# A nanobody against a bacterial response regulator

The target, a bacterial two-component system response regulator, has this sequence: MLARILIVEDHPDSREILRIQIERLGYGVIEARSGEEAIEKALAQNPDLIIMDLRLPGINGIEATVVLKQSSNTSHIPVIAHSASREENCKAEALKAGMVEFLPKPTPPKVFAEVLQRHLGMSTEGQYRRAGGN

The starting binder is a 119-residue nanobody: QVQLVESGGGLVQAGGSLRLSCAASGSIGIIFAMGWYRQAPGKQRELVATIVANGRINYADSVKGRFTISRDNAKNTVYLQMNSLKPEDTAVYYCRHLMQDGGIVFFYWGQGTQVTVSS

Co-folded model of the target and the binder:
Amino acid sequence: MLARILIVEDHPDSREILRIQIERLGYGVIEARSGEEAIEKALAQNPDLIIMDLRLPGINGIEATVVLKQSSNTSHIPVIAHSASREENCKAEALKAGMVEFLPKPTPPKVFAEVLQRHLGMSTEGQYRRAGGN
Amino acid sequence: QVQLVESGGGLVQAGGSLRLSCAASGSIGIIFAMGWYRQAPGKQRELVATIVANGRINYADSVKGRFTISRDNAKNTVYLQMNSLKPEDTAVYYCRHLMQDGGIVFFYWGQGTQVTVSS
Repeated sequence: MLARILIVEDHPDSREILRIQIERLGYGVIEARSGEEAIEKALAQNPDLIIMDLRLPGINGIEATVVLKQSSNTSHIPVIAHSASREENCKAEALKAGMVEFLPKPTPPKVFAEVLQRHLGMSTEGQYRRAGGN
Repeated sequence: QVQLVESGGGLVQAGGSLRLSCAASGSIGIIFAMGWYRQAPGKQRELVATIVANGRINYADSVKGRFTISRDNAKNTVYLQMNSLKPEDTAVYYCRHLMQDGGIVFFYWGQGTQVTVSS
């Protein structure tokens, strides 16, 4: 079963590029265009991981993550920040909201793949590797 | 249970104004956001305006400068002041709250109120 990643990005061209990038790494993709849609789809479709743009229409990515972490059926989903800002206060806010990683724009594809594997490797290989001791 | 009741819709001439209200009642939990959506015949429901618990406000481009969202937290009520109305604003307007109830986050929707703008 392919791990399914919810990508949250309001710009259509950027979202398409990200979708293709994630699909080429071997993952399924769920798309959202706003913070509200991200919450709605996380609740309905139970993605294995969320890549969250911090600047979104309506509720922003920080606010959406706070909401997701305060709902018992989505609080387990790792959320990765995806942001043009590299300032320490923006990263600190993301981590305090409950995000597990902060990826700046741009992030090299190899780094992107490594971060996804870090947070998904146990869930996608967990049954096989945990039963085998790894 | 939470109920959302919209009011203030009706028929108005182009260029006119309406003020929508949405009162929340019942066991009101933690509110994360309140907002207004609309659905015209044959179209998908679309965001009109959102006010987040911390006071941050966002508008759809199509209504910016004409519509104003506000709230009265003491009355658990959110408002939409609609000025310079156009026939294109004709739709059913829905109030929506995003709030926690019993440790789970829900979207709560009102029944909707019709707004009709005649030319």

Numbering runs sequentially along each chain, without an antibody scheme. All structures and outcomes here come from computation, and none from experiment.

The site spans two target helices, one bearing E36, I39 and E40 and the other E63, V67 and Q70, plus loop residues G58, S71 and S72. The nanobody's CDR1 rests F32 against V67 and Q70. In CDR2, V52 and R56 meet E63, while R56 and N58 hydrogen-bond to the backbone of G58. In CDR3, R96 pairs with E36, F107 lies across the first helix, and L98, Q100, G103 and V105 contact the stretch from V67 to S72. Each design is compared with its parent, the best design up to that point.

1. The Q100V design is set against the starting nanobody, and its predicted binding is superior. In CDR3, the glutamine's hydrogen bond to the target's Q70 backbone goes, and valine only grazes V67 and Q70. Elsewhere, F32 trades Q70 for E63, L47 meets target P57, and T50 meets target G58. L98 leaves V67, and R96 gives up E36, pairing with E40 in the new model. Since valine itself touches so little, the gain may come from this resettling. Q100V is carried forward.

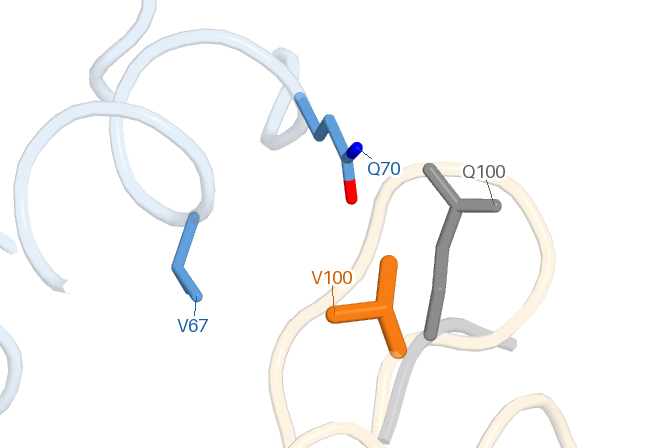
Q100V beside target V67 and Q70, with the old side chain gray, the new one orange and target residues blue. Only one of the repeated predictions is pictured each time, with dashes for its possible hydrogen bonds; only those that persist from model to model count as bonds in the text.

2. With T50W+R96Y+G103Q+F107R in place, the binder is predicted to underperform the parent by a wide margin. It has no reliable placement, so only the old contacts can guide us. Tyrosine cannot replace R96's salt bridge to target E40, arginine puts a charge where F107 covered I39, and bulkier residues arrive beside target G58 and S72. Any of these could be responsible.

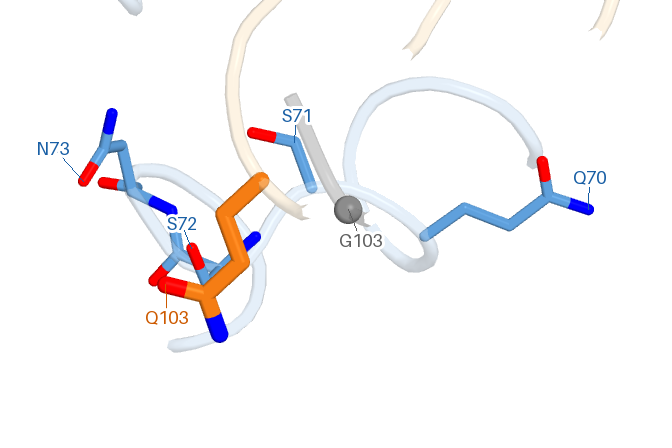
G103Q near target Q70, S71, S72 and N73, with the variant overlaid on the parent's pose.

3. Design R56T behaves in the model as a severely compromised binder. No dependable complex emerges. In the parent, this CDR2 arginine lies against target E63, forms a salt bridge with it and hydrogen-bonds to the G58 backbone. Threonine is short and neutral, and probably cannot do any of that. As a lone mutation, it shows how much the prediction depends on this position.

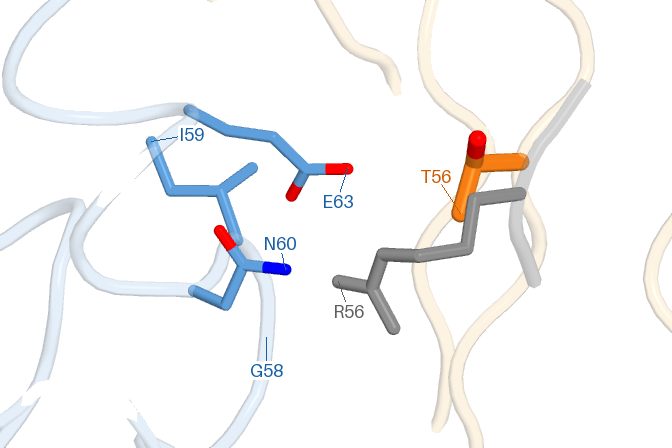
R56T with target G58, I59, N60 and E63.

4. Against the parent, R96K+G103S+V105I+F107L has far inferior predicted binding. Yet much of CDR3 looks intact. K96 keeps the salt bridge to target E40, S103 keeps the backbone bonds to S71 and S72 and adds a hydrogen bond to S72, and I105 extends from L43 and V67 to I39 and S71. The visible loss is at 107, where leucine retains E40 but leaves E36 and I39. Losing the broad aromatic face is a plausible cause, though this design cannot isolate it.

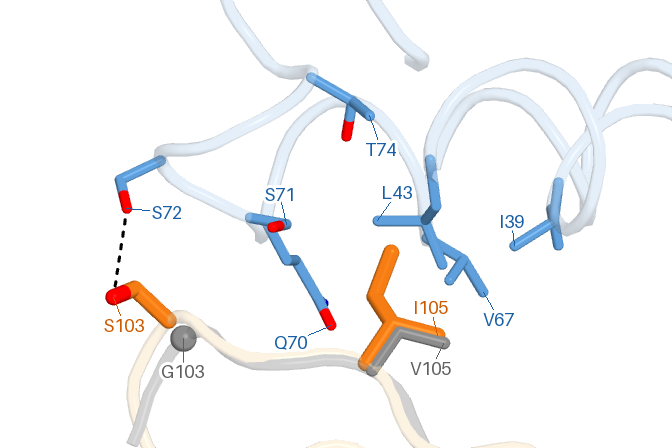
V105I and G103S among target I39, L43, V67, Q70, S71, S72 and T74.

5. Carrying R56N+N58T+G103K+F107L, the binder is expected to fall far short of the parent. The model cannot place it with confidence. Both CDR2 side chains that bonded to the target's G58 backbone are replaced, and the charge facing E63 is gone, while CDR3 changes beside S72 and I39. Losing R56 might be enough, judging by design 3.

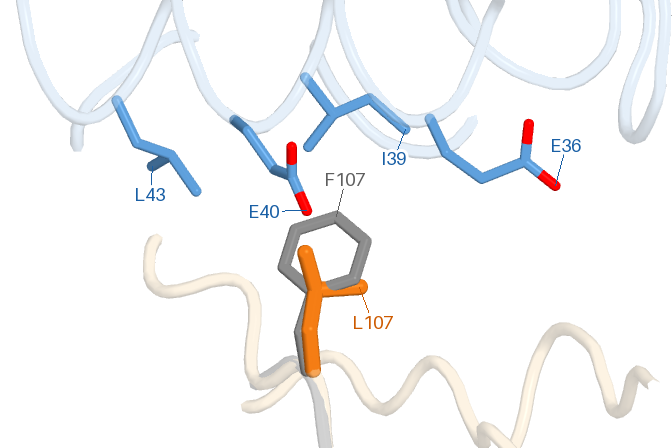
F107L near target E36, I39, E40 and L43, with the variant superimposed on the parent's pose.

6. Design N54D+R56T+G103A+F107L is modelled as a much weaker binder. Its position on the target is uncertain. It includes R56T, already damaging alone, and the other mutations evidently do not rescue it. N54 only skims target E63, and an aspartate there could be repelled by the glutamate, but that effect cannot be separated out.

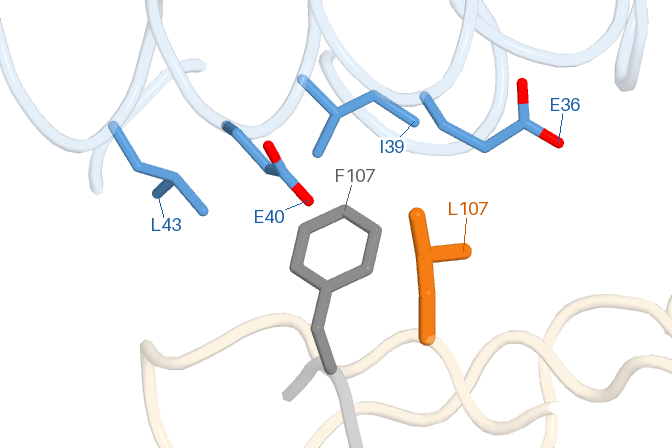
F107L with target E36, I39, E40 and L43.

7. Compared with the parent, F32L+R56N+N58D+F107Y shows greatly inferior computed binding. There is no trustworthy pose to inspect. Leucine offers less surface than F32 laid against target E63 and V67, and CDR2 exchanges a positive charge for a negative one near an acidic helix. Tyrosine preserves the ring at 107, but with R56 missing we learn little about whether it is tolerated.

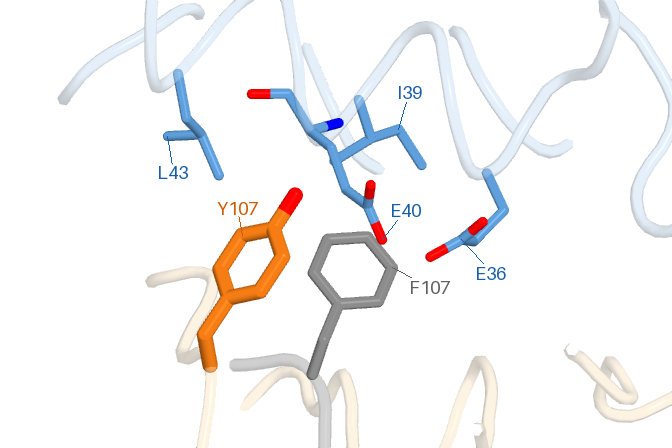
F107Y beside target E36, I39, E40 and L43.

8. With V52G+V100G+G103A+F107G, the binder is predicted to trail the parent badly. It finds no convincing fit, even though R56 is present. The glycines remove the side chains that lay against target E63 and across E36, I39 and E40, and may also loosen the loops. Alanine adds a methyl where the binder's backbone meets S71 and S72. The arginine apparently cannot hold the interface unaided.

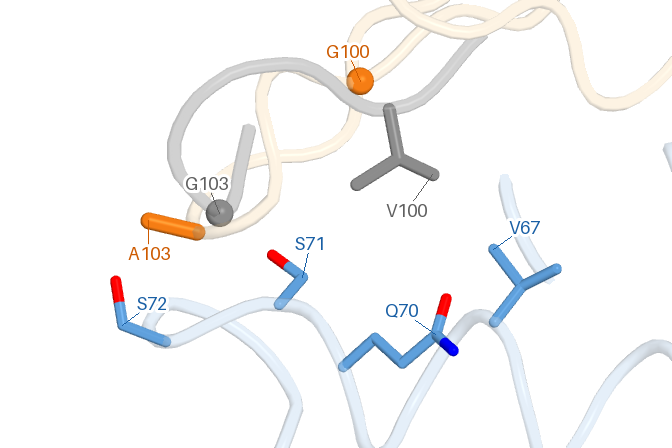
G103A and V100G near target V67, Q70, S71 and S72.

9. Design N54G+R56S+N58S+F107I comes out as a heavily compromised binder in the prediction. Its docking is unresolved. The serines are probably too short to reproduce the bonds to target G58, neither can form a salt bridge with E63, and isoleucine lacks F107's flat face. With both sides of the interface altered, the cause cannot be narrowed further.

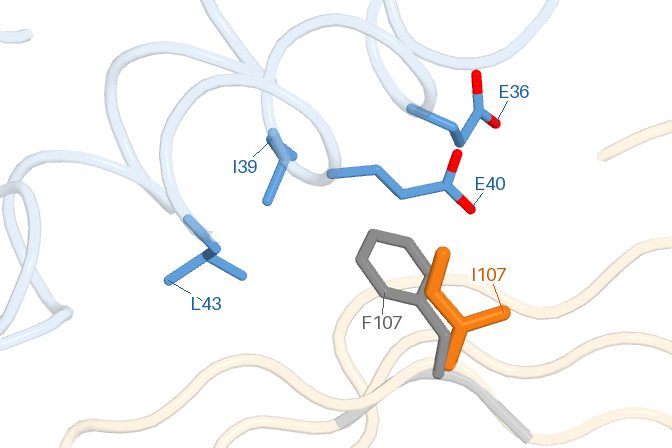
F107I by target E36, I39, E40 and L43, with the variant laid over the parent's pose.

10. When M34V is set against the parent, its predicted binding is superior. Neither residue at this CDR1 position makes a steady contact with the target, so the contacts do not explain the gain. The position usually points into a nanobody's core, where a compact, branched side chain might subtly adjust how the loops sit. M34V joins Q100V in the parent.

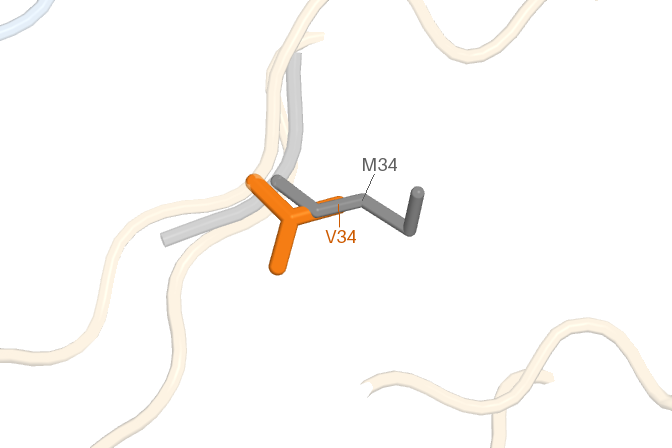
M34V, with no target residue close enough to be drawn.

11. With N58D in place, the binder appears in the model to match the parent. In the current parent, this CDR2 asparagine only brushes target L56, P57 and G58. Aspartate makes a hydrogen bond to the G58 backbone, while binder R56 loses a contact with target N60. The changes may offset each other, or the bond may just repay the cost of taking a charge partly out of water. The parent is retained.

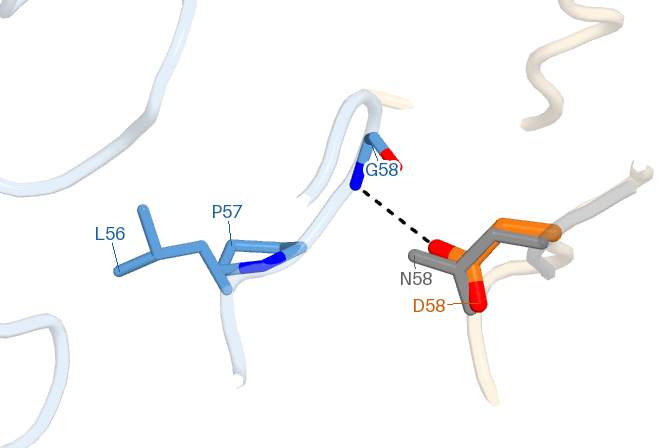
N58D alongside target L56, P57 and G58.

12. Design F32W+R56F+N58Y+R96H behaves as a far poorer binder in the computation. It docks differently. W32 moves from the target's E63 helix to I39 and L43, and F56 lies against V66 and Q70. Y58 reaches target I62, V66, K96 and A97 and hydrogen-bonds to E93, while H96 meets I59 and bonds to E63. These new contacts apparently do not make up for the original arrangement, with its arginine salt bridges to E63 and E40.

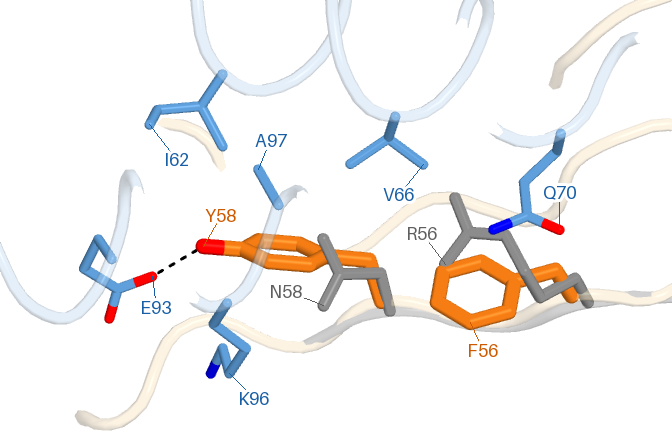
N58Y and R56F with target I62, V66, Q70, E93, K96 and A97, the parent binder overlaid on the new pose.

13. Measured against the parent's model, G29E+A53N+N54T+N58D has superior predicted binding. D58 bonds to the target's G58 backbone, and V100 now sits against V67. E29 in CDR1 and N53 in CDR2 make no lasting target contact, and T54 skims E63 as the asparagine did. Because N58D alone made no clear difference, the gain probably needs at least one of the other mutations, perhaps through loop shape. All four are carried forward.

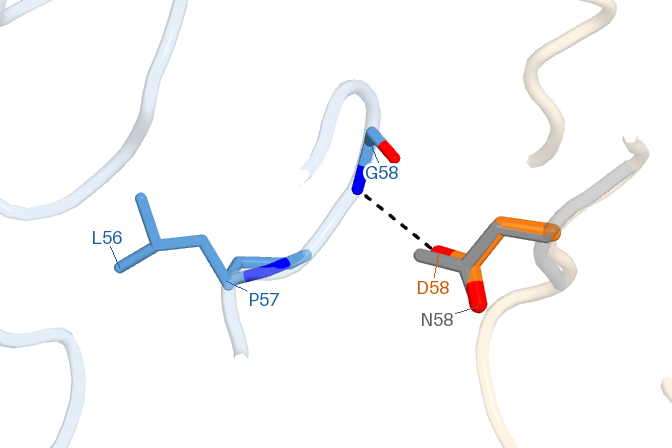
N58D next to target L56, P57 and G58.

14. With R56K in place, the binder is predicted to underperform the parent severely. Lysine still lies against target E63 and keeps the salt bridge, but the hydrogen bond to the G58 backbone disappears, and V100 leaves V67. New contacts from binder A33, Y37 and Q44 to target I59, E36 and R33, respectively, do not compensate. Charge alone therefore seems insufficient: arginine's broad guanidinium group can engage the glutamate and the loop backbone together.

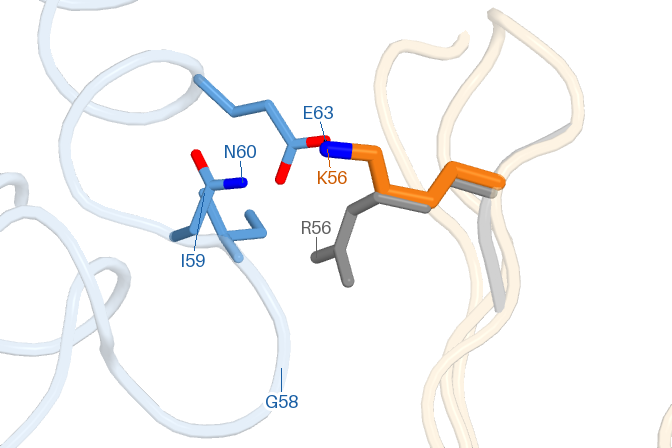
R56K among target G58, I59, N60 and E63.

15. Design F32Y+T50Y+D58R+V100A is computed to be a greatly compromised binder. No well-defined complex results. Tyrosine at 50 and arginine at 58 could crowd the target's G58 loop, and the arginine also reverses the charge. Y32 brings a hydroxyl toward V66 and V67, and A100 has less reach toward V67. Their individual effects remain unknown.

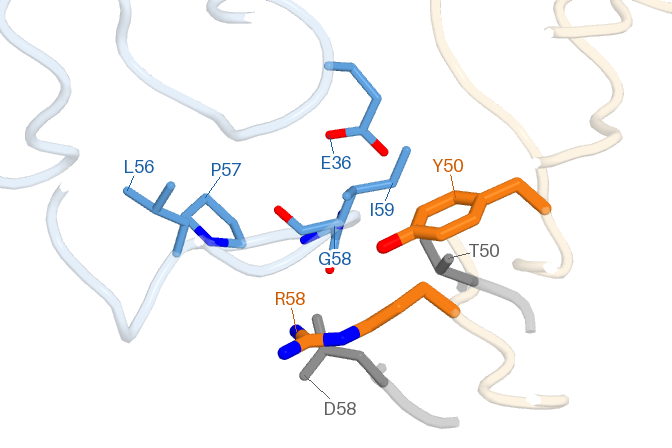
T50Y and D58R near target E36, L56, P57, G58 and I59.

The best design overall is design 13, which carries G29E+M34V+A53N+N54T+N58D+Q100V. Its interface is confidently modelled, and its predicted binding is far better than that of the starting nanobody.

Its sequence is: QVQLVESGGGLVQAGGSLRLSCAASGSIEIIFAVGWYRQAPGKQRELVATIVNTGRIDYADSVKGRFTISRDNAKNTVYLQMNSLKPEDTAVYYCRHLMVDGGIVFFYWGQGTQVTVSS

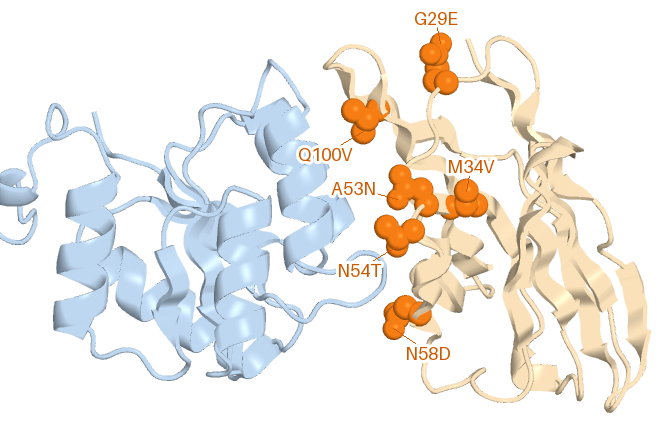
The whole final complex, with the target pale blue, the binder pale orange and side chains that differ from the start as orange spheres.

For this target, the predictions most clearly favor arginine at binder position 56, bridging target E63 and the G58 backbone. Neither threonine nor lysine substitutes for it. Around it, the best model has L47 against target P57, V52 against E63, and a small T50 and a hydrogen-bonding D58 at the G58 loop, although asparagine at 58 does about as well in a direct comparison.

Along the helices, the favored arrangement uses nonpolar side chains: binder F32, V100 and V105 around target V67, and F107 across E36, I39 and E40. Binder R96 supplies a positive charge for E40, and G103 bonds through its backbone to S72. Of these positions, only 100 is tested alone, where valine is preferred to glutamine, so the rest are less certain. The predictions argue against replacing R56 and, more tentatively, against adding bulk beside the G58 loop or changing F107 and G103 along with other contact residues. They favor preserving that core while exploring its edges and supporting positions, as with valine at 34.